Mutating a nanobody against a Bacteroidota thioesterase

The target, a thioesterase from Bacteroidota: MSRVKIEEPVEYVFKASIKTRITDLNYGGHVGNDRIFAFMHDARVQFFRSLGYESELDFEGLGNIQTDAAISYKAEVFAHEDIEIAIGVKDINKYGCDFVYRFMKSDGSLAALGKTGIVFFDYEKRKIASIPQSFLDKIK

The starting nanobody: QVQLVESGGGLVQPRGSLRLSCAASGFTSSRLVLSWYRQAPGKEREMVSTINRNGDYTNYSDSVKGRFTISRDNAKNTVYLHMNSLKPEDTAVYYCNALRSKNEPWGQGTQVTVSS

Here is the predicted structure of the unmutated complex.
Amino acid sequence: MSRVKIEEPVEYVFKASIKTRITDLNYGGHVGNDRIFAFMHDARVQFFRSLGYESELDFEGLGNIQTDAAISYKAEVFAHEDIEIAIGVKDINKYGCDFVYRFMKSDGSLAALGKTGIVFFDYEKRKIASIPQSFLDKIK
Amino acid sequence: QVQLVESGGGLVQPRGSLRLSCAASGFTSSRLVLSWYRQAPGKEREMVSTINRNGDYTNYSDSVKGRFTISRDNAKNTVYLHMNSLKPEDTAVYYCNALRSKNEPWGQGTQVTVSS
């Protein structure tokens, strides 16, 4: 049986911080697994805004579609923790790429690794589109 | 490998200003996401500010917003932290860090002391 393995990029291109809240906890007293996906989404939106894009739905007339996602949980996260979320880009191809998310606790320990695959989509033509060169230029 | 060298620390009076520099060298050093951290005696190291690879996105901790400015000059492979309105609470060793998955390079640090 294969375990989820998420390879980190050599370099990360964006870093955000969050502070966890009591409302992020599950009944077991730690941040729920579903909250990690929400944190990934929030960090990704911040990343896009840092590149000058307003939303996931407007990359120079294109949108992006998430093709898959995975999380490897490494340590429990509790309320009122400061978590650093780094985003890197891997496996760039003609139509898209993977985003890799690294969640680090303030003590330097790894809390989780996440991954989302994305493709660029032309909603007018209803087709997968080539990854924009302008996006590639911003993340290289 | 990437090497980071901080400079510009020193003794300064309260409400004074100081500019720290982080000179980066190595294969891709001018295009790394760079951050300033600080560590006061007896305290944990804390993030101060982060700048993206192109210099057009910055982030600051709440304790320094409005007082500190991070910038970069990629032609010189250098990141700056311009510190204004300094307080005794800003006294710390300031470290530069580059965001990588392994062997994240850290500088040796530069001491900033704000006299009371």

The site centered on a target strand carrying V13, F14 and K15, preceded by an acidic loop containing E8 and E11. Nearby lay the target's S50, E84, R102 and C-terminal K140. Residues are numbered sequentially along each chain, not by an antibody scheme. Every structure and binding outcome here was predicted from a modeled interface, not measured. Each candidate carried one mutation of the incumbent, the best design so far.

Candidate 1. Binding with S35->Y, in CDR1, was predicted to worsen sharply. The serine had hydrogen-bonded to target K15, whereas the mutant could not be placed reliably. A tyrosine ring was probably too large for this spot.

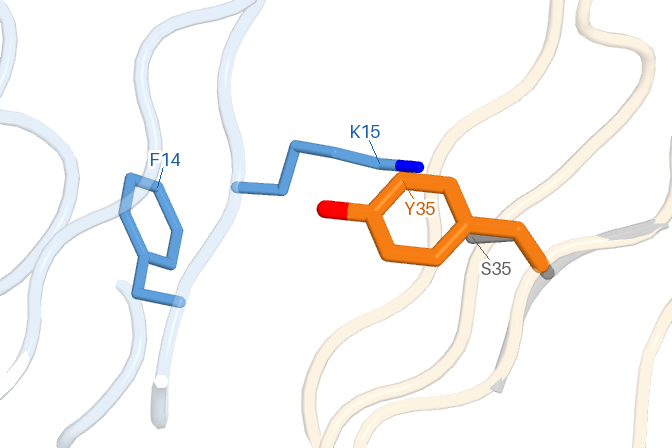
S35->Y laid onto the earlier pose near target F14 and K15, with the old side chain gray, the new one orange and target residues blue. These views use one predicted model apiece and draw its polar contacts as dashes; some don't hold up in repeat predictions, and the text doesn't count them.

Candidate 2. Scoring S101->Y, in CDR3, suggested far poorer binding. The serine had rested against target E8 and hydrogen-bonded to the backbone of P9 and V10. No dependable pose emerged with tyrosine, perhaps because so close an approach required a small residue.

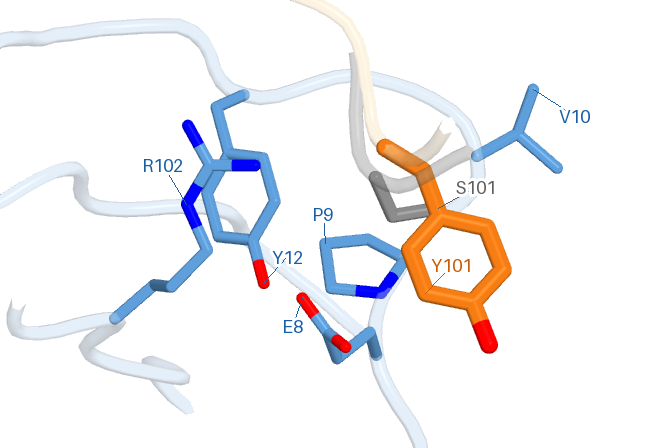
S101->Y with target E8, P9, V10, Y12 and R102.

Candidate 3. The binder bearing E104->Y, in CDR3, was predicted to engage the target much less tightly than the incumbent. The glutamate had formed a salt bridge with target R102, which neutral tyrosine could not replace. That loss plausibly explained why the complex became uncertain.

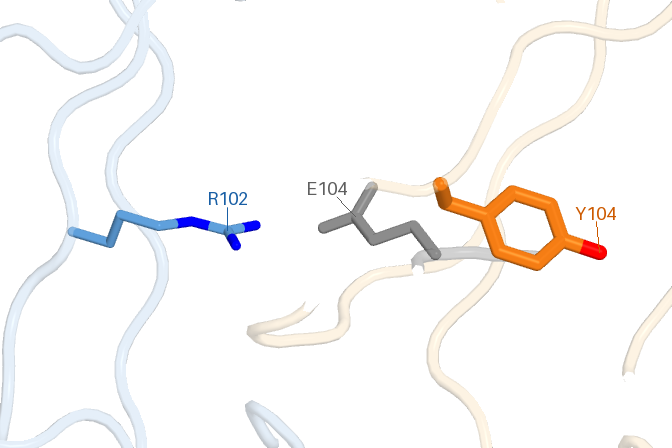
E104->Y beside target R102.

Candidate 4. The binder with L99->F, in CDR3, was expected to bind far less avidly than the incumbent. Leucine had nestled among target Y12, K15 and A86, while phenylalanine yielded no trustworthy arrangement. Both are hydrophobic, so size or shape was the likely problem.

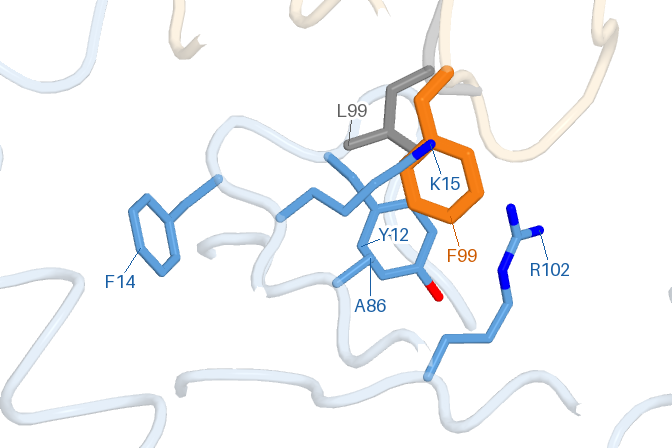
L99->F among target Y12, F14, K15, A86 and R102.

Candidate 5. With Y57->L in CDR2, computed binding went down steeply. The tyrosine had lain against target F14 and S50, and the mutant's position was unresolved. Leucine kept hydrophobic character but presumably lacked the ring's reach and flat face.

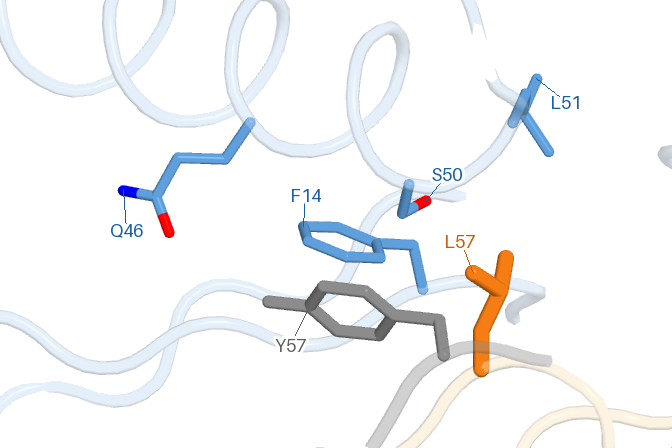
Y57->L near target F14, Q46, S50 and L51.

Candidate 6. The S101->M variant was predicted to bind much less avidly than the incumbent. No reliable pose replaced the serine's contacts with target E8, P9 and V10. Flexible methionine fared like tyrosine, suggesting that this CDR3 position needed smallness, serine's particular hydrogen bonding, or both.

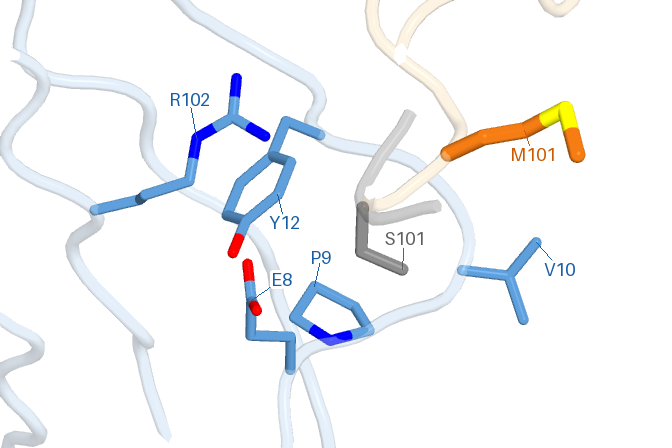
S101->M laid onto the earlier pose beside target E8, P9, V10, Y12 and R102.

Candidate 7. Predicted binding with T50->D, in CDR2, held about level, and the incumbent stayed. Threonine's packing against target K15 became a salt bridge, but binder E104 lost its own bridge to target R102. The gain and the loss may have canceled.

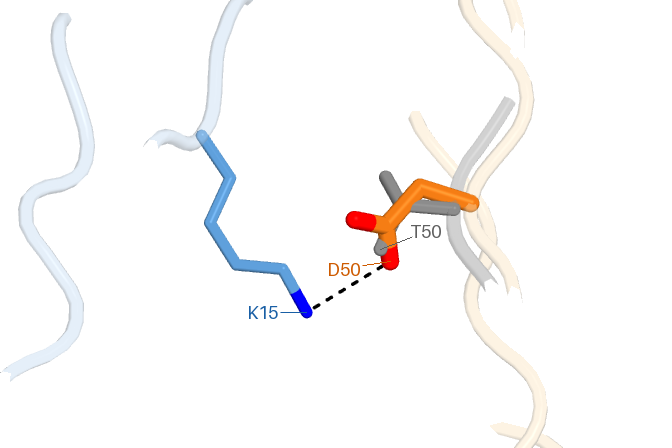
T50->D beside target K15.

Candidate 8. Scoring L32->K, in CDR1, suggested much poorer binding. Leucine had touched target E11, so a positive charge might have seemed complementary, yet the mutant found no convincing placement. Lysine may have been a poor substitute for a packing side chain, or been repelled by nearby positive charges.

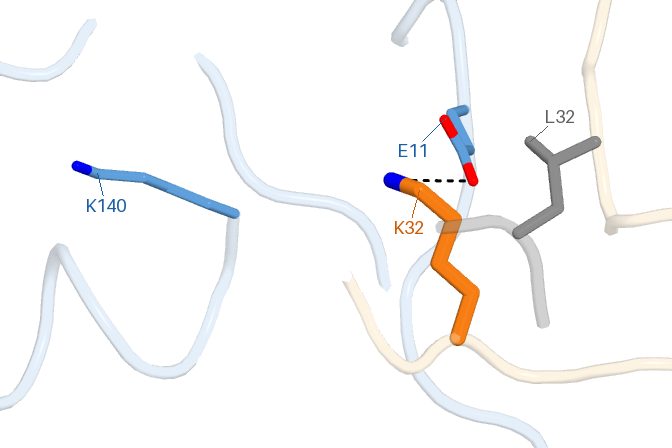
L32->K near target E11 and K140.

Candidate 9. The binder bearing Y57->N was predicted to engage the target less tightly than the incumbent, though the drop was smaller than with leucine. Again no credible pose replaced the CDR2 tyrosine's contacts with target F14 and S50. Both results pointed to the value of a large ring, but the contacts did not explain their difference.

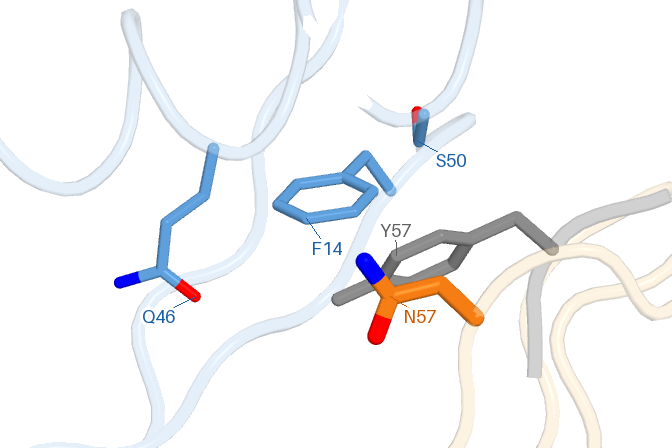
Y57->N near target F14, Q46 and S50.

Candidate 10. The binder with L32->Y was expected to bind more avidly than the incumbent, and it took over. Like leucine, tyrosine leaned on target E11, and neighboring binder R31 now packed against and salt-bridged that glutamate. Binder R100 lost its bridge to E11, and binder R53 its packing against target K140. Unlike lysine, the neutral ring may have preserved packing while helping to position R31.

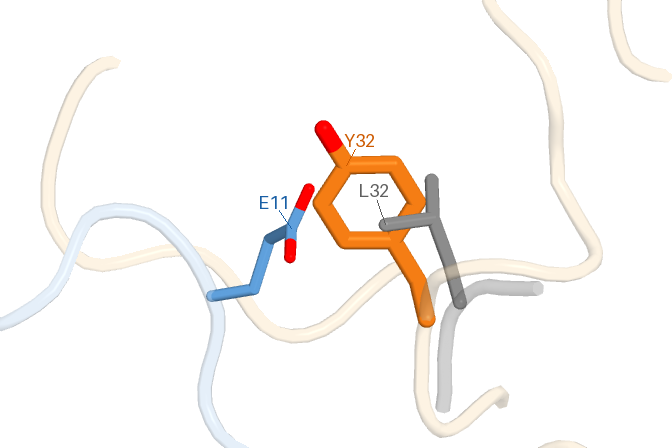
L32->Y beside target E11.

Candidate 11. With L34->A added in CDR1, computed binding went up greatly, making this the incumbent, with Y32 retained. Neither leucine nor alanine made steady contact with the target. Elsewhere, binder R31 gained a hydrogen bond to the backbone of target K140, V33 shifted from target V13 to F14, and Y57 reached target R49. R31 and Y32 both stopped packing against target E11. Position 34 usually faces into a nanobody's core, so shrinking it may have let CDR1 settle differently.

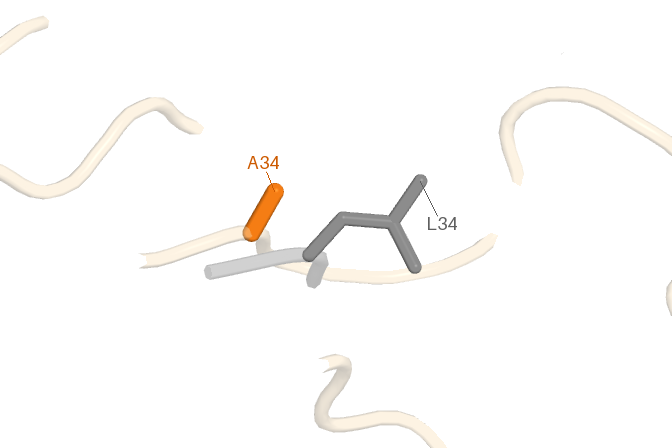
L34->A, with no target residue close enough to be drawn.

Candidate 12. The S35->T variant was predicted to bind less avidly than the incumbent. Threonine kept serine's hydrogen bond to target K15, so the contacts did not explain the decline. As with tyrosine earlier, crowding was plausible, here from just one extra methyl group.

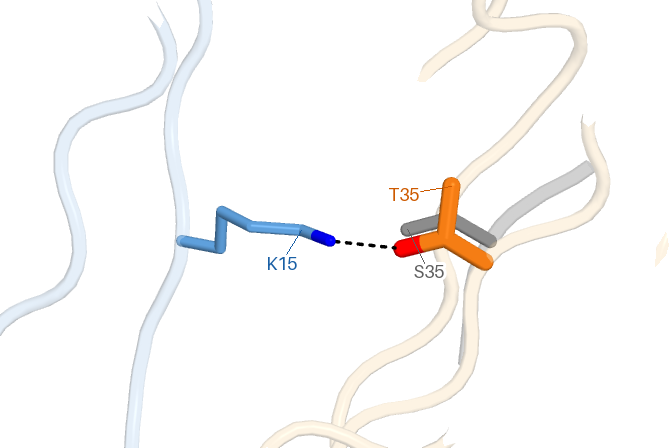
S35->T beside target K15.

Candidate 13. Binding with R53->Y, in CDR2, was predicted to worsen markedly. Arginine had touched target V13 and hydrogen-bonded to the backbone of I139 and K140. Tyrosine kept V13, met L51 and K138, and bonded to the K138 backbone instead. The binder shifted, and despite new CDR1 contacts, its Y37 lost target E84 and its Y57 lost target R49. Arginine's hold on the target's C-terminus apparently helped set the whole orientation.

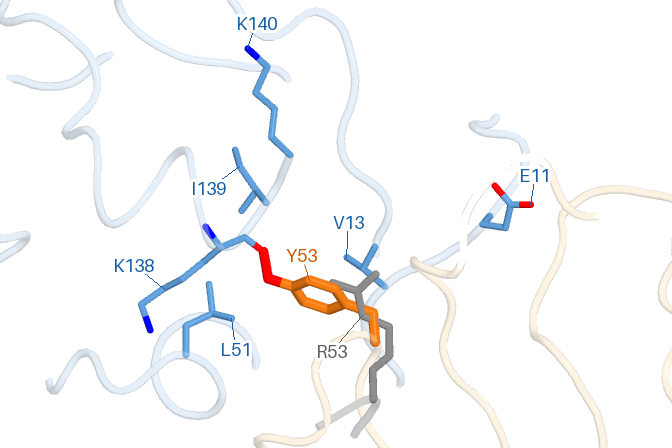
R53->Y with target E11, V13, L51, K138, I139 and K140.

Candidate 14. Scoring S35->Y again, now alongside Y32 and A34, suggested far poorer binding than the incumbent's. Once more, serine's hydrogen bond to target K15 gave way to an undetermined pose. Shrinking the adjacent residue had apparently made no room for the ring.

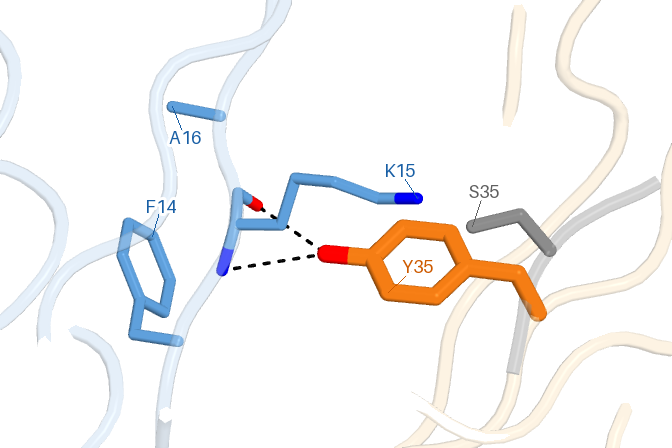
S35->Y near target F14, K15 and A16.

Candidate 15. The binder bearing V33->M, in CDR1, was predicted to engage the target far less tightly than the incumbent. Methionine kept valine's contact with target F14 and extended to K15, while binder L99 also met F14. However, binder S35 lost its hydrogen bond to K15, and R100 its packing against target E11. The longer side chain probably intruded on the polar arrangement around K15.

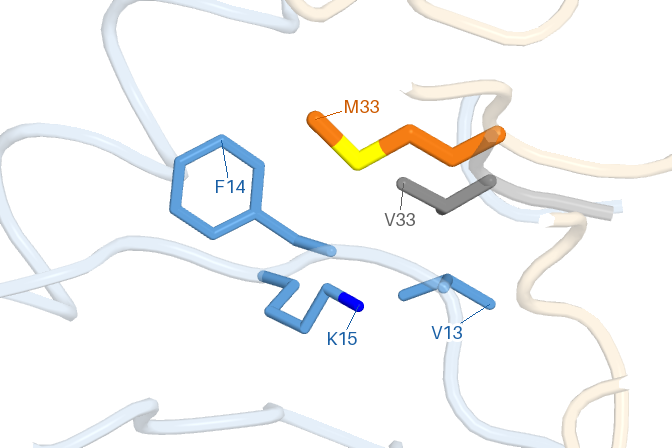
V33->M with target V13, F14 and K15.

Candidate 16. The binder with R31->Y, in CDR1, was expected to bind much less avidly than the incumbent. Arginine had hydrogen-bonded to the backbone of target K140, whereas tyrosine only grazed E11. Binder V33 slid back from target F14 to V13, Y57 lost target R49, and R100 traded its backbone bond with target Y12 for one with R102. Much of the rearrangement seen with A34 was undone, suggesting that R31 held it in place.

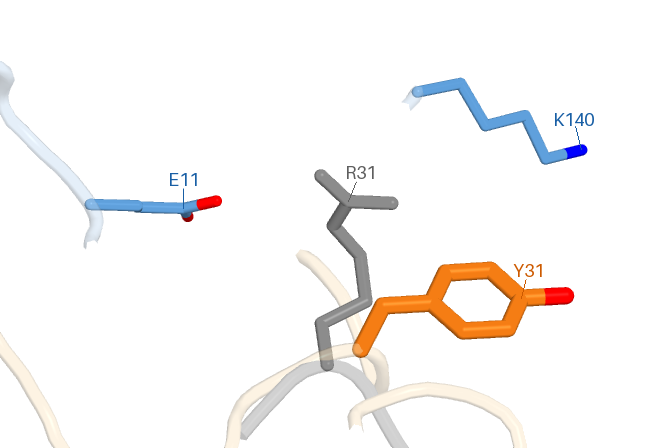
R31->Y near target E11 and K140.

Candidate 17. With R53->S, computed binding went down sharply. Serine still touched target V13 and paired backbones with it, but arginine's bonds to I139 and K140 were gone. The binder moved, gaining CDR1 contacts along target E11 to V13, while its S35 and Y37 lost their hydrogen bonds to target K15, and Y37 its bond to E84. Large and small replacements had both displaced the binder, supporting an anchoring role for this CDR2 arginine.

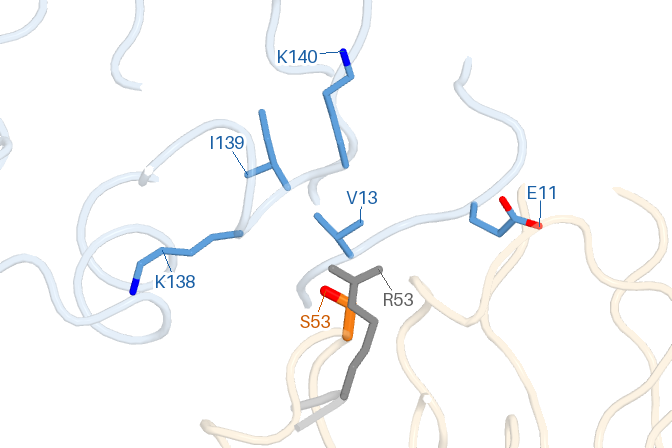
R53->S with target E11, V13, K138, I139 and K140.

The best design overall was candidate 11, carrying L32->Y and L34->A. It had a confidently modeled interface and was predicted to bind far better than the starting nanobody.

Its sequence: QVQLVESGGGLVQPRGSLRLSCAASGFTSSRYVASWYRQAPGKEREMVSTINRNGDYTNYSDSVKGRFTISRDNAKNTVYLHMNSLKPEDTAVYYCNALRSKNEPWGQGTQVTVSS

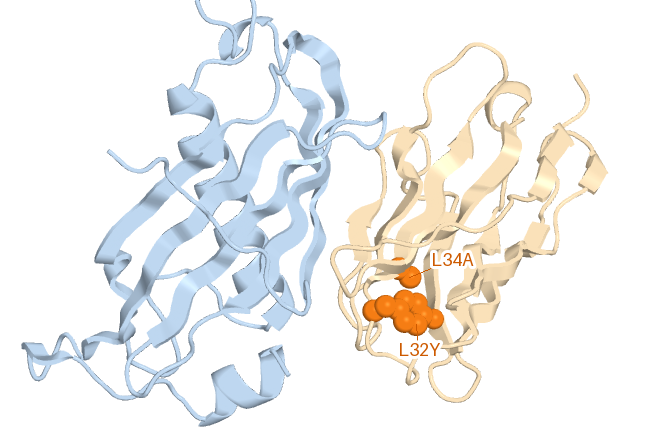
The final complex, with the target pale blue, the binder pale orange and the side chains that differ from the start as orange spheres.

The predictions favor a binder that surrounds target K15 with polar partners: a small serine at 35, hydrogen bonds from Y37 and N97, and an acidic E104 that also bridges target R102. They favor arginines at 31 and 53, whose long side chains can donate hydrogen bonds to the target's C-terminal backbone. For packing, they favor compact V33 and aromatic Y57 against target F14, and leucine at 99 against target Y12 and K15. Binder R100 pairs with target E11, although its side chain was never varied. Within CDR1, tyrosine at 32 and alanine at 34 are favored, probably for their effect on the loop.

The predictions argue against larger side chains at 33, 35, 99 and 101, lysine at 32, and giving up either anchoring arginine, the ring at 57 or the charge at 104. New contacts, even a salt bridge to target K15, brought no predicted gain when established ones around K15 or R102 were lost.